A phenylalanine on a surface loop, flanked by two prolines and a tyrosine, was the most distinctive residue of this site on a bacterial 8-oxo-dGTP diphosphatase. The binder was a helical miniprotein of 94 residues. All structures and binding outcomes described here came from computational prediction, and none was measured.

Target sequence: MKLTEVAAAVIERKAADGTTGFANEFLLGRRAPGTFYPGYWEFPGGKVEPGETAHAALVRELAEELGIGVLRADPWLRREHIYEHAHVRLNFFRVRDWCGELHDHVHSALAWQRADGLTVSPMLPANAPVLAALALPDFYAITHAGEIGIDAQLMALASALEAGLRLVQLREPTLDAARRAAFVHAAVDLCHQYGARAGQWRPGSGRGGRRRRRAPAGANAGDAGGAAGAAAGRRLLPHAGRT

Starting binder: MARWRDLSPEERRRRLDARDVRGLGDDLHEYIESFPPDQRDRVFDVLDRIDDFLEEAKKAGMSEEDIIRDPRNPELFRELRRALNAGGQEVRER

In silico complex, binder last:
């Protein structure tokens, strides 16, 4: 069975809630009567045509299905799925910038959803891993306060949290224990103000270390440490430089 | 209303392309065309019943919401899946 390329969109907007979370909403469409899987909810998209890139297919499909012009689409996640009649590769893009008004040219309904609690059902069968990936932050950042100073690092962390950072690794091998504890406390408090998760790095937890320490007190509640892999990138927090 | 078995291959392809997940109608068309003739006819019979249901619903003034919630909608979809699975199994067992 040949491999067929499909482009699909996670079309996102900021949640209107404003009180606690910075979780984005994403758009789902309900499949129309007379289609296969009628009444099931899906991410908008379609087949990549011969001679077309997945990005071009995404732009074309969103114009056709929703009436929108894509201004930015970032590659995000790729999954394979086997239907009875097709072996597909789903190329997911995150779409956060578009023009025009949404129309349901193809779908029987459109709905904005949050990954932490869908209000629509049923979803197409392959969606659970994608929904789990949407619950993860886009990327996480690693602190380096020992290099730039604690105050500068906390300022950079605050700025990154304001800009949407939601997962932070607190890794400070060069700070002494007292300064590291003070930094971790302040950084965790700051992350929690934005609903972000902070995980503390432990000495010997690298690839060379054989021993693993238990989860640290207070700093790692709800830590998603092992889940940060393929769906999220690593970054050093930027300098809190002056301009 | 034309029966599916009486449509041209190109018209079958166009109609499947409009209906399948993620625009995979060409692949679905090729899959069905690979079936033994009796299994293809079974799939076409279910597609005809789906078309008959949708036409009946249109004449009755049903909204899309009413159609989706009607018990015949999920039942016809299950029948289509069964027919496709049966035809695919016959091909694999050859």
């Amino acid at each position: 069975m040949k491999l067929t390329e499909v482009a699909a969109a996670v079309i996102e907007r900021k949640a209107a809630d404003g009180t606690t979370g910075f979780a984005n909403e994403f758009l789902l469409g309900r499949r129309a009567p007379g289609t296969f899987y009628p009444g099931y909810w899906e991410f908008p998209g379609g087949k990549v045509e011969p001679g077309e890139t997945a990005h071009a297919a995404l732009v074309r499909e969103l114009a056709e299905e929703l009436g929108i012009g894509v201004l930015r689409a970032d590659p995000w996640l790729r999954r394979e799925h086997i239907y009875e009649h097709a072996h597909v590769r789903l190329n997911f893009f995150r779409v956060r910038d578009w023009c025009g008004e949404l129309h349901d040219h193809v779908h029987s309904a459109l709905a904005w959803q949050r990954a932490d609690g869908l209000t629509v059902s049923p979803m197409l069968p392959a969606n659970a891993p994608v929904l789990a990936a949407l619950a993860l932050p886009d990327f996480y950042a690693i602190t380096h306060a020992g290099e730039i100073g604690i105050d500068a690092q906390l300022m950079a962390l605050a700025s990154a949290l304001e800009a949407g950072l939601r997962l932070v690794q607190l890794r400070e091998p060069t700070l002494d224990a007292a300064r590291r504890a003070a930094f971790v406390h302040a950084a965790v408090d700051l992350c929690h103000q934005y609903g972000a998760r902070a995980g503390q790095w432990r000495p010997g937890s690298g690839r060379g270390g054989r021993r693993r320490r238990r989860a640290p007190a207070g700093a790692n509640a709800g830590d998603a440490g092992g889940a940060a892999g393929a769906a999220a990138g690593r970054r050093l927090l930027p300098h809190a430089g002056r301009t | 209303m034309a029966r599916w078995r009486d449509l041209s291959p190109e018209e079958r392809r166009r109609r499947l392309d409009a209906r399948d997940v993620r625009g995979l109608g060409d692949d679905l068309h090729e899959y069905i065309e690979s079936f033994p003739p009796d299994q293809r006819d079974r799939v076409f019979d279910v597609l005809d019943r789906i078309d008959d249901f949708l036409e009946e619903a249109k004449k009755a003034g049903m909204s899309e919401e009413d159609i989706i919630r009607d018990p015949r909608n999920p039942e016809l979809f299950r029948e289509l899946r069964r027919a496709l699975n049966a035809g695919g199994q016959e091909v694999r067992e050859r």

That phenylalanine was the target's F36. In the starting design, the binder's helices 1, 3, 4 and 5 gathered around its loop, which ran from A32 to P38. The binder's own loop at positions 20 to 22 reached toward the target's R31 and K47, while helix 2 lay against the target's Y83, E84, H85 and V88. Every edit was made to the binder, starting from the best design so far, called the incumbent.

## Variant 1: D20->V + R22->K

In the binder's loop, D20 touched the target's F36 and hydrogen-bonded to its H85. R22 rested on the target's V6 and bonded to the backbone at F43 and K47. In this variant, the binder's predicted hold on the target was far weaker. No reliable pose emerged, so new contacts could not be read. Valine's branched, nonpolar side chain may have suited this polar loop poorly, but the two effects could not be separated.

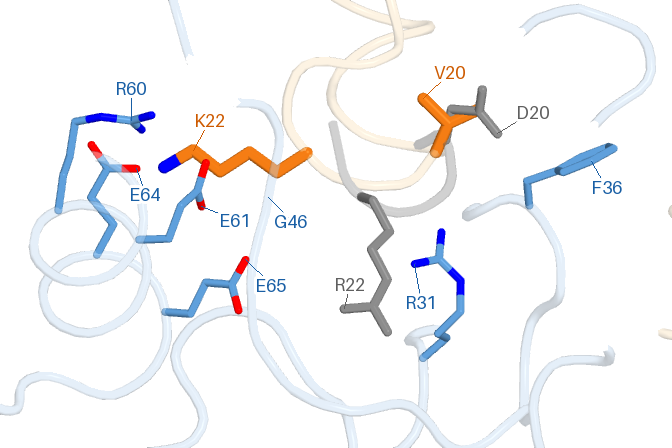
D20->V + R22->K laid onto the earlier pose near target R31, F36, E61 and E65, with old side chains gray, new ones orange and target residues blue. Only one of the repeated predictions is pictured each time, with dashes for its possible hydrogen bonds; a bond that most other predictions lack is treated as absent in the text.

## Variant 2: L28->I + E65->K

L28, in helix 2, leaned on the target's H85, and the binder's E65, in helix 4, formed a salt bridge with the target's R30. These edits rendered the binder less sticky in the prediction, again leaving the pose uncertain. A lysine facing R30 would replace attraction with repulsion, although the branched isoleucine may also have contributed.

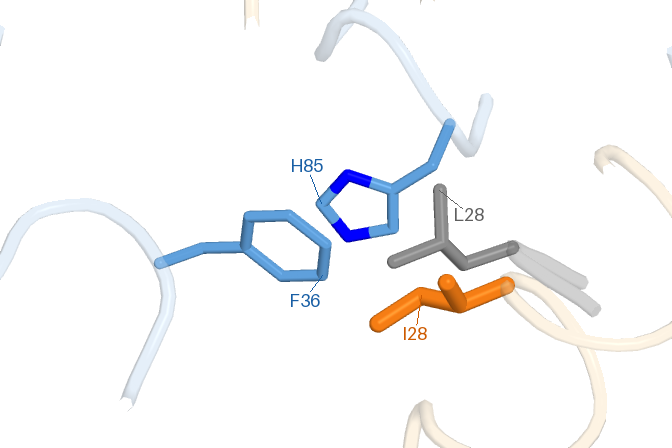
L28->I with target F36 and H85.

## Variant 3: N85->R

The binder's N85, in helix 5, only grazed the target's E84. The variant's predicted affinity came out ahead, and it became the incumbent. R85 formed a salt bridge with E84, as did the binder's nearby R81. Elsewhere, the binder's V21 gained contact with target V106, while its L24 left target T4. Arginine probably supplied the reach and positive charge that asparagine lacked.

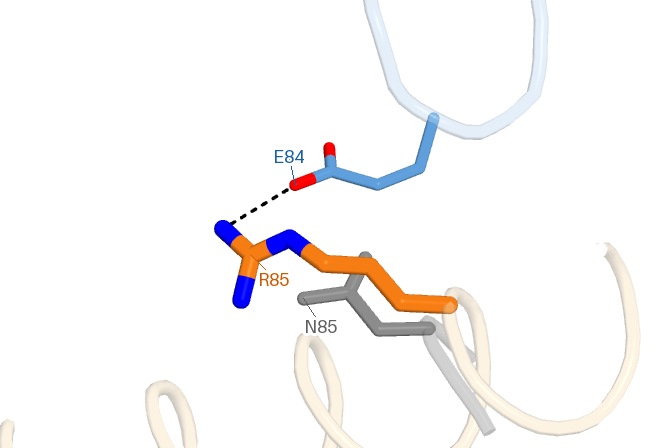
N85->R with target E84.

## Variant 4: L28->Q

This edit changed only the leucine resting on the target's H85. Computed binding afterward was weaker. Q28 hydrogen-bonded to H85 and also touched the target's F36, but the binder lost its D20 salt bridge to R31, its R22 backbone bond to K47 and its L24 contact with V88. The new hydrogen bond apparently did not repay the loss of leucine's nonpolar fit and the shifts around it.

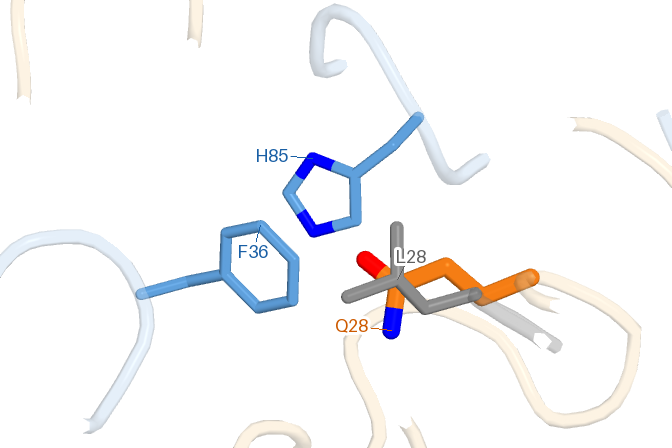
L28->Q with target F36 and H85.

## Variant 5: D20->N + F77->H

In the incumbent, D20 paired with the target's R31, and F77, in helix 5, lay against the target's F36 and P38. For predicted binding, the edits were inconsequential, and neither was kept. N20 only brushed R31, H77 retained just P38, and the binder's R81 lost its salt bridge to target E84. These contacts seemed individually dispensable, unless opposing effects had cancelled.

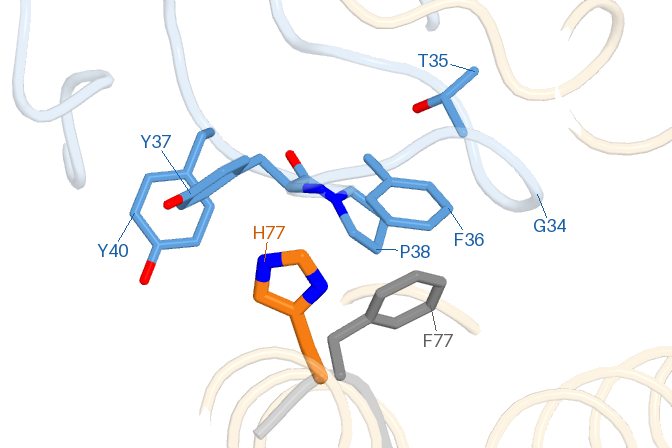
F77->H beside the target loop from G34 to P38, and Y40.

## Variant 6: R81->K

R81, in helix 5, spanned the target's F36, Y37 and E84, with a hydrogen bond to Y37 and a salt bridge to E84. With lysine there, the expected affinity stayed about where it was. K81 made only glancing contact with Y37 and E84. A long, positive side chain may have been enough, even without arginine's particular bonds.

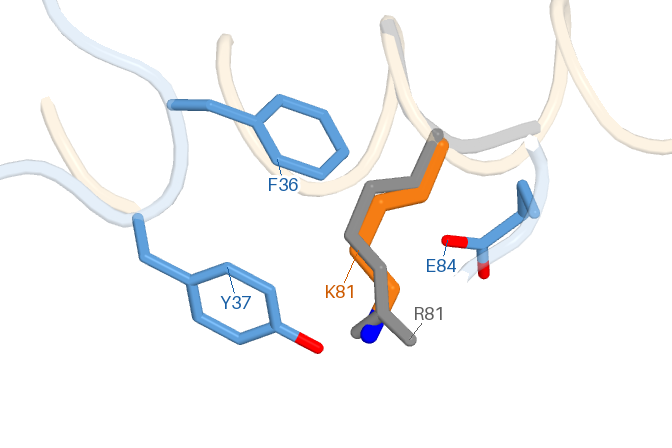
R81->K with target F36, Y37 and E84.

## Variant 7: F77->H

Here the binder's F77, which touched target F36 and P38, was replaced alone. The modelled hold on the target was essentially unchanged. As before, H77 kept P38, the binder's R81 lost its bridge to E84, and L24 regained target T4. A smaller, more polar ring was tolerated, which also suggested that D20->N had mattered little in the earlier pair.

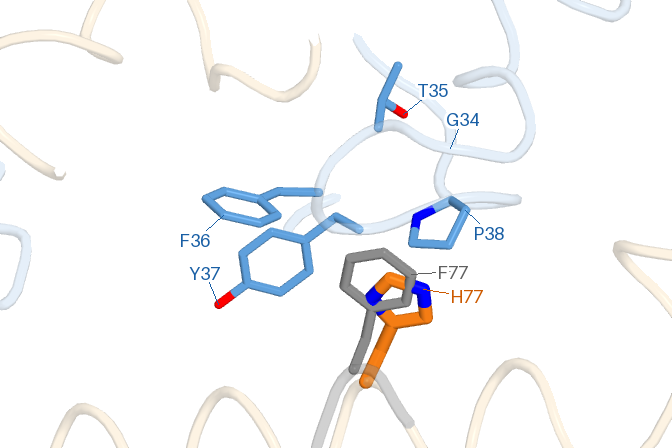
F77->H with target G34, T35, F36, Y37 and P38.

## Variant 8: D27->Q

D27, in helix 2, formed a salt bridge with the target's K47. The edit left the binder predicted to be no more or less sticky. Q27 instead hydrogen-bonded to the target's T4 and touched H85 and A86. The binder's loop also adjusted, with D20 trading its salt bridge to R31 for a backbone bond, and R22 no longer close to that like-charged target residue. The gains and losses plausibly balanced.

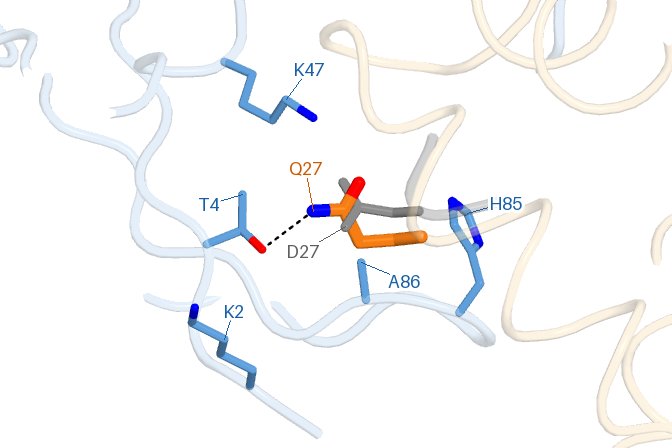
D27->Q with target K2, T4, K47, H85 and A86.

## Variant 9: L80->N

L80, in helix 5, sat against the target's F36. Set against the incumbent, this variant came out far behind in predicted affinity, and no dependable pose was found. Leucine offers an aromatic ring a nonpolar surface, whereas asparagine is shorter and needs hydrogen-bond partners. The edit probably spoiled the seat for F36, and may have destabilized the helix too.

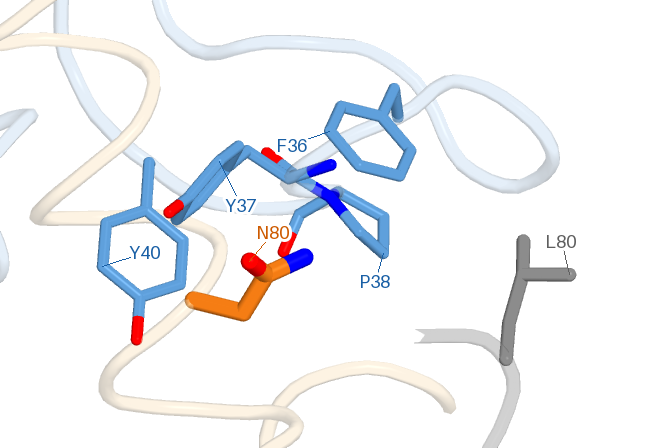
L80->N laid onto the earlier pose, with target F36, Y37, P38 and Y40.

## Variant 10: I68->V + R85->H

I68, in helix 4, touched the target's R30, P33 and G39, while the binder's R85 paired with target E84. Binding after these edits was predicted to be weaker. V68 reached only G39, and H85 of the binder made a hydrogen bond to E84 in place of the salt bridge. Lost nonpolar bulk, lost charge or both could have been responsible.

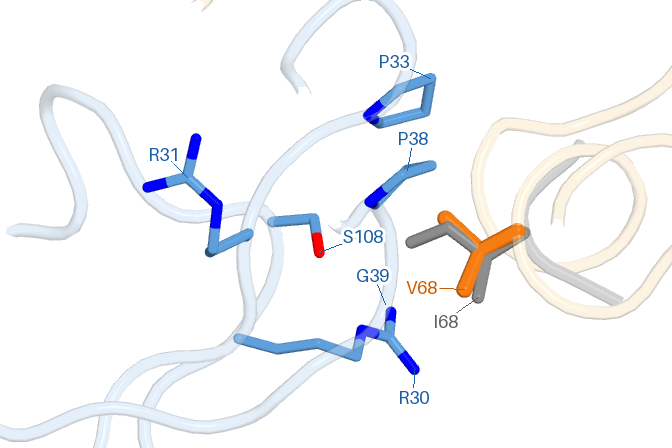
I68->V with target R30, R31, P33, P38, G39 and S108.

## Variant 11: R81->A

This edit cut the arginine lying across the target's F36, Y37 and E84 down to a methyl group. It was very harmful to computed binding. A81 made no lasting contact with the target, and the binder's L84 lost F36, although its L16, R19 and D20 now touched that ring. Lysine had been tolerated, as had losing the R81 salt bridge, so side-chain length or general positive charge probably mattered more than any one bond.

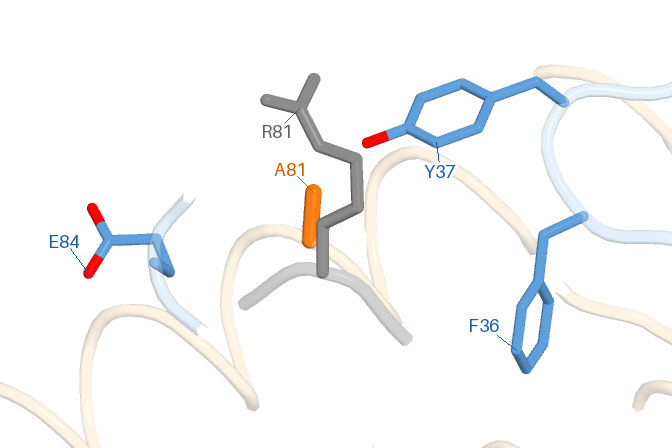
R81->A with target F36, Y37 and E84.

## Variant 12: F77->N

This time the phenylalanine against target F36 and P38 gave way to a small amide. Predicted affinity stayed roughly level. N77 kept P38 and hydrogen-bonded to the backbone of target Y37, while the binder's N73 bonded to the backbone of P38. R81 again lost its bridge to E84. Position 77 apparently accepted polar residues because it lay within reach of the target loop's backbone.

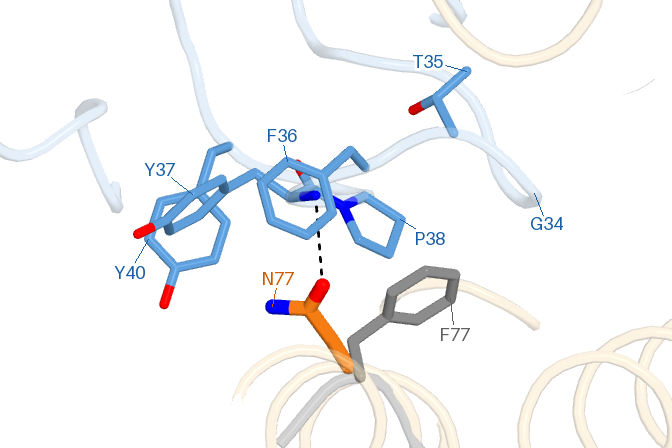
F77->N with the target loop from G34 to P38, and Y40.

## Variant 13: R19->L

R19, in helix 1, rested against the target's G34. With leucine there, the binder's predicted hold was far weaker. L19 made a backbone hydrogen bond with target F36, and the binder lost the contacts from D20 to R31 and from V21 to V106. Those same losses had cost nothing evident with D27->Q, so the contacts did not explain the size of the drop. Arginine may have helped to position the adjoining binder loop.

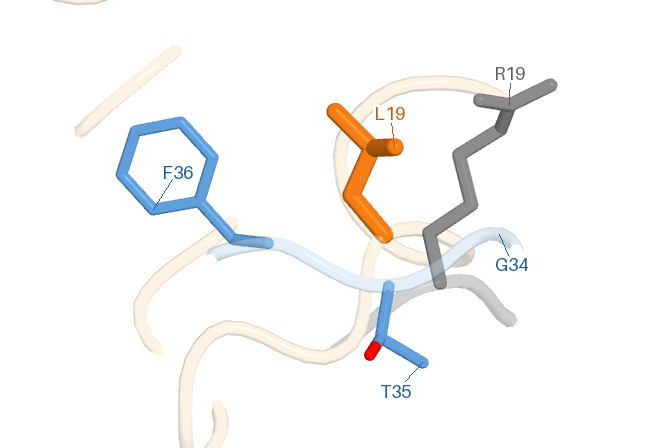
R19->L with target G34, T35 and F36.

## Variant 14: E64->D

The binder's E64, in helix 4, touched the target's P33 and S108. Shortening it made the binder about as sticky as before in the model. D64 kept both contacts, suggesting that the extra methylene of glutamate had added little.

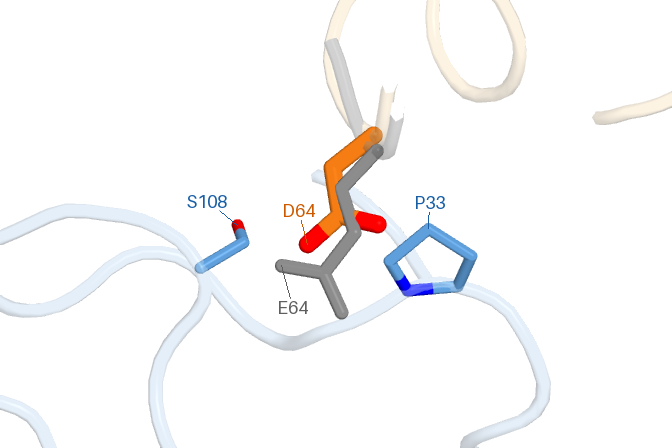
E64->D with target P33 and S108.

## Variant 15: E65->D + I68->L

In helix 4, the binder's E65 paired with the target's R30, and I68 lay against R30, P33 and G39. The variant's computed affinity came out ahead, and both edits passed into the new incumbent. D65 preserved the salt bridge, while L68 kept the isoleucine's contacts and added target P38. Leucine, branching farther from the backbone, may have fitted better between the prolines, though neither edit was tested alone.

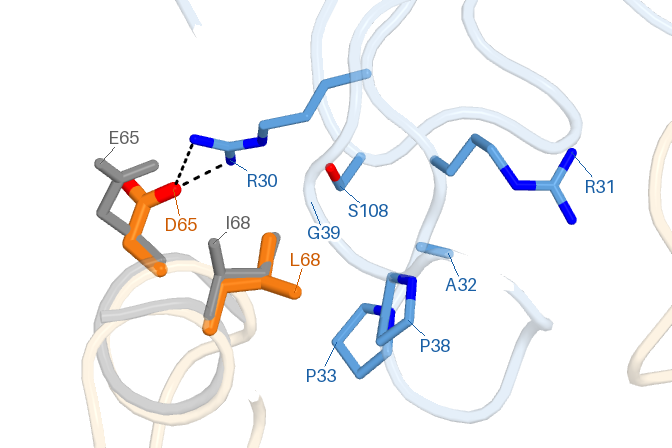
E65->D + I68->L with target R30, R31, A32, P33, P38, G39 and S108.

## Variant 16: R22->G

The binder's R22 hydrogen-bonded to the backbone of target F43, and its own backbone bonded to that of target K47. Predicted binding after the edit was far stronger, and the edit was kept. G22 retained the bond to K47, while the binder's D20 gained contact with target T35 and a hydrogen bond to the backbone of F36. Removing a long side chain probably relieved crowding, or repulsion from the target's R31, and glycine's flexibility may have let the loop settle. The lysine tried here earlier would have kept both bulk and charge.

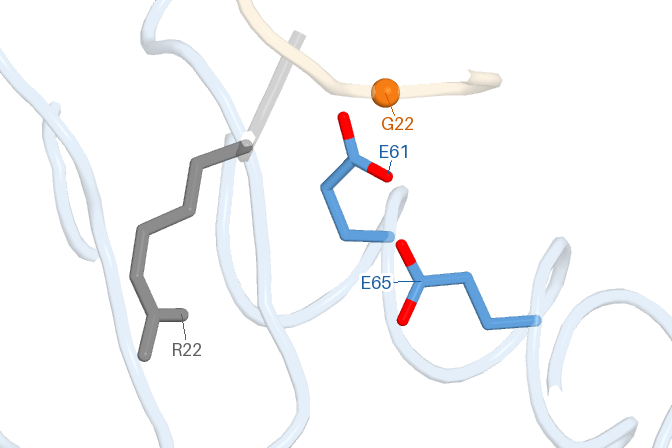
R22->G, with the old binder laid onto the new pose, near target E61 and E65.

## What the target wanted

The best design carried R22->G + E65->D + I68->L + N85->R. It was predicted to bind far better than the starting design, with a confidently modelled interface.

Final binder: MARWRDLSPEERRRRLDARDVGGLGDDLHEYIESFPPDQRDRVFDVLDRIDDFLEEAKKAGMSEDDILRDPRNPELFRELRRALRAGGQEVRER

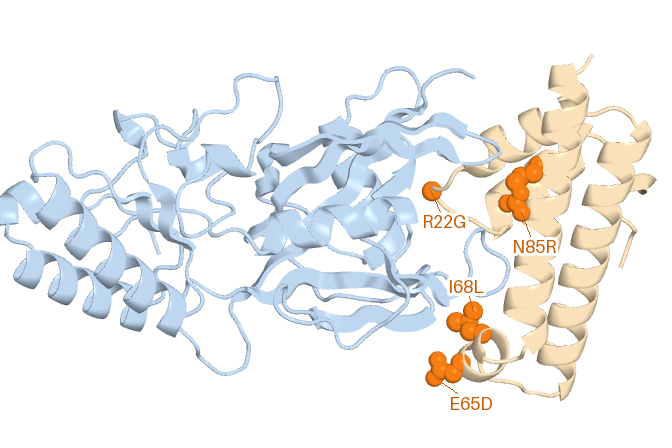
The final complex, with the target pale blue, the binder pale orange and side chains that differ from the start as orange spheres.

Around the target's F36, the predictions favored a nonpolar leucine at binder position 80 and a long, positive side chain at 81. They favored arginine at 85, facing the target's E84, and leucine at 28, against its H85. On helix 4, the preferred combination was an acid at 65, opposite the target's R30, and leucine at 68, between its P33 and P38. In and beside the binder's loop, they favored arginine at 19 and glycine at 22, whose backbone still bonded to the target's K47.

Binder positions 27, 64 and 77 tolerated the substitutions tried, as did asparagine at 20 within a pair. The predictions argued most strongly against asparagine at 80, alanine at 81 and leucine at 19, and also against glutamine at 28 and keeping the bulky arginine at 22. Valine at 20 or 68, lysine at 22 or 65, isoleucine at 28 and histidine at 85 also warranted caution, although each was tried only alongside another edit.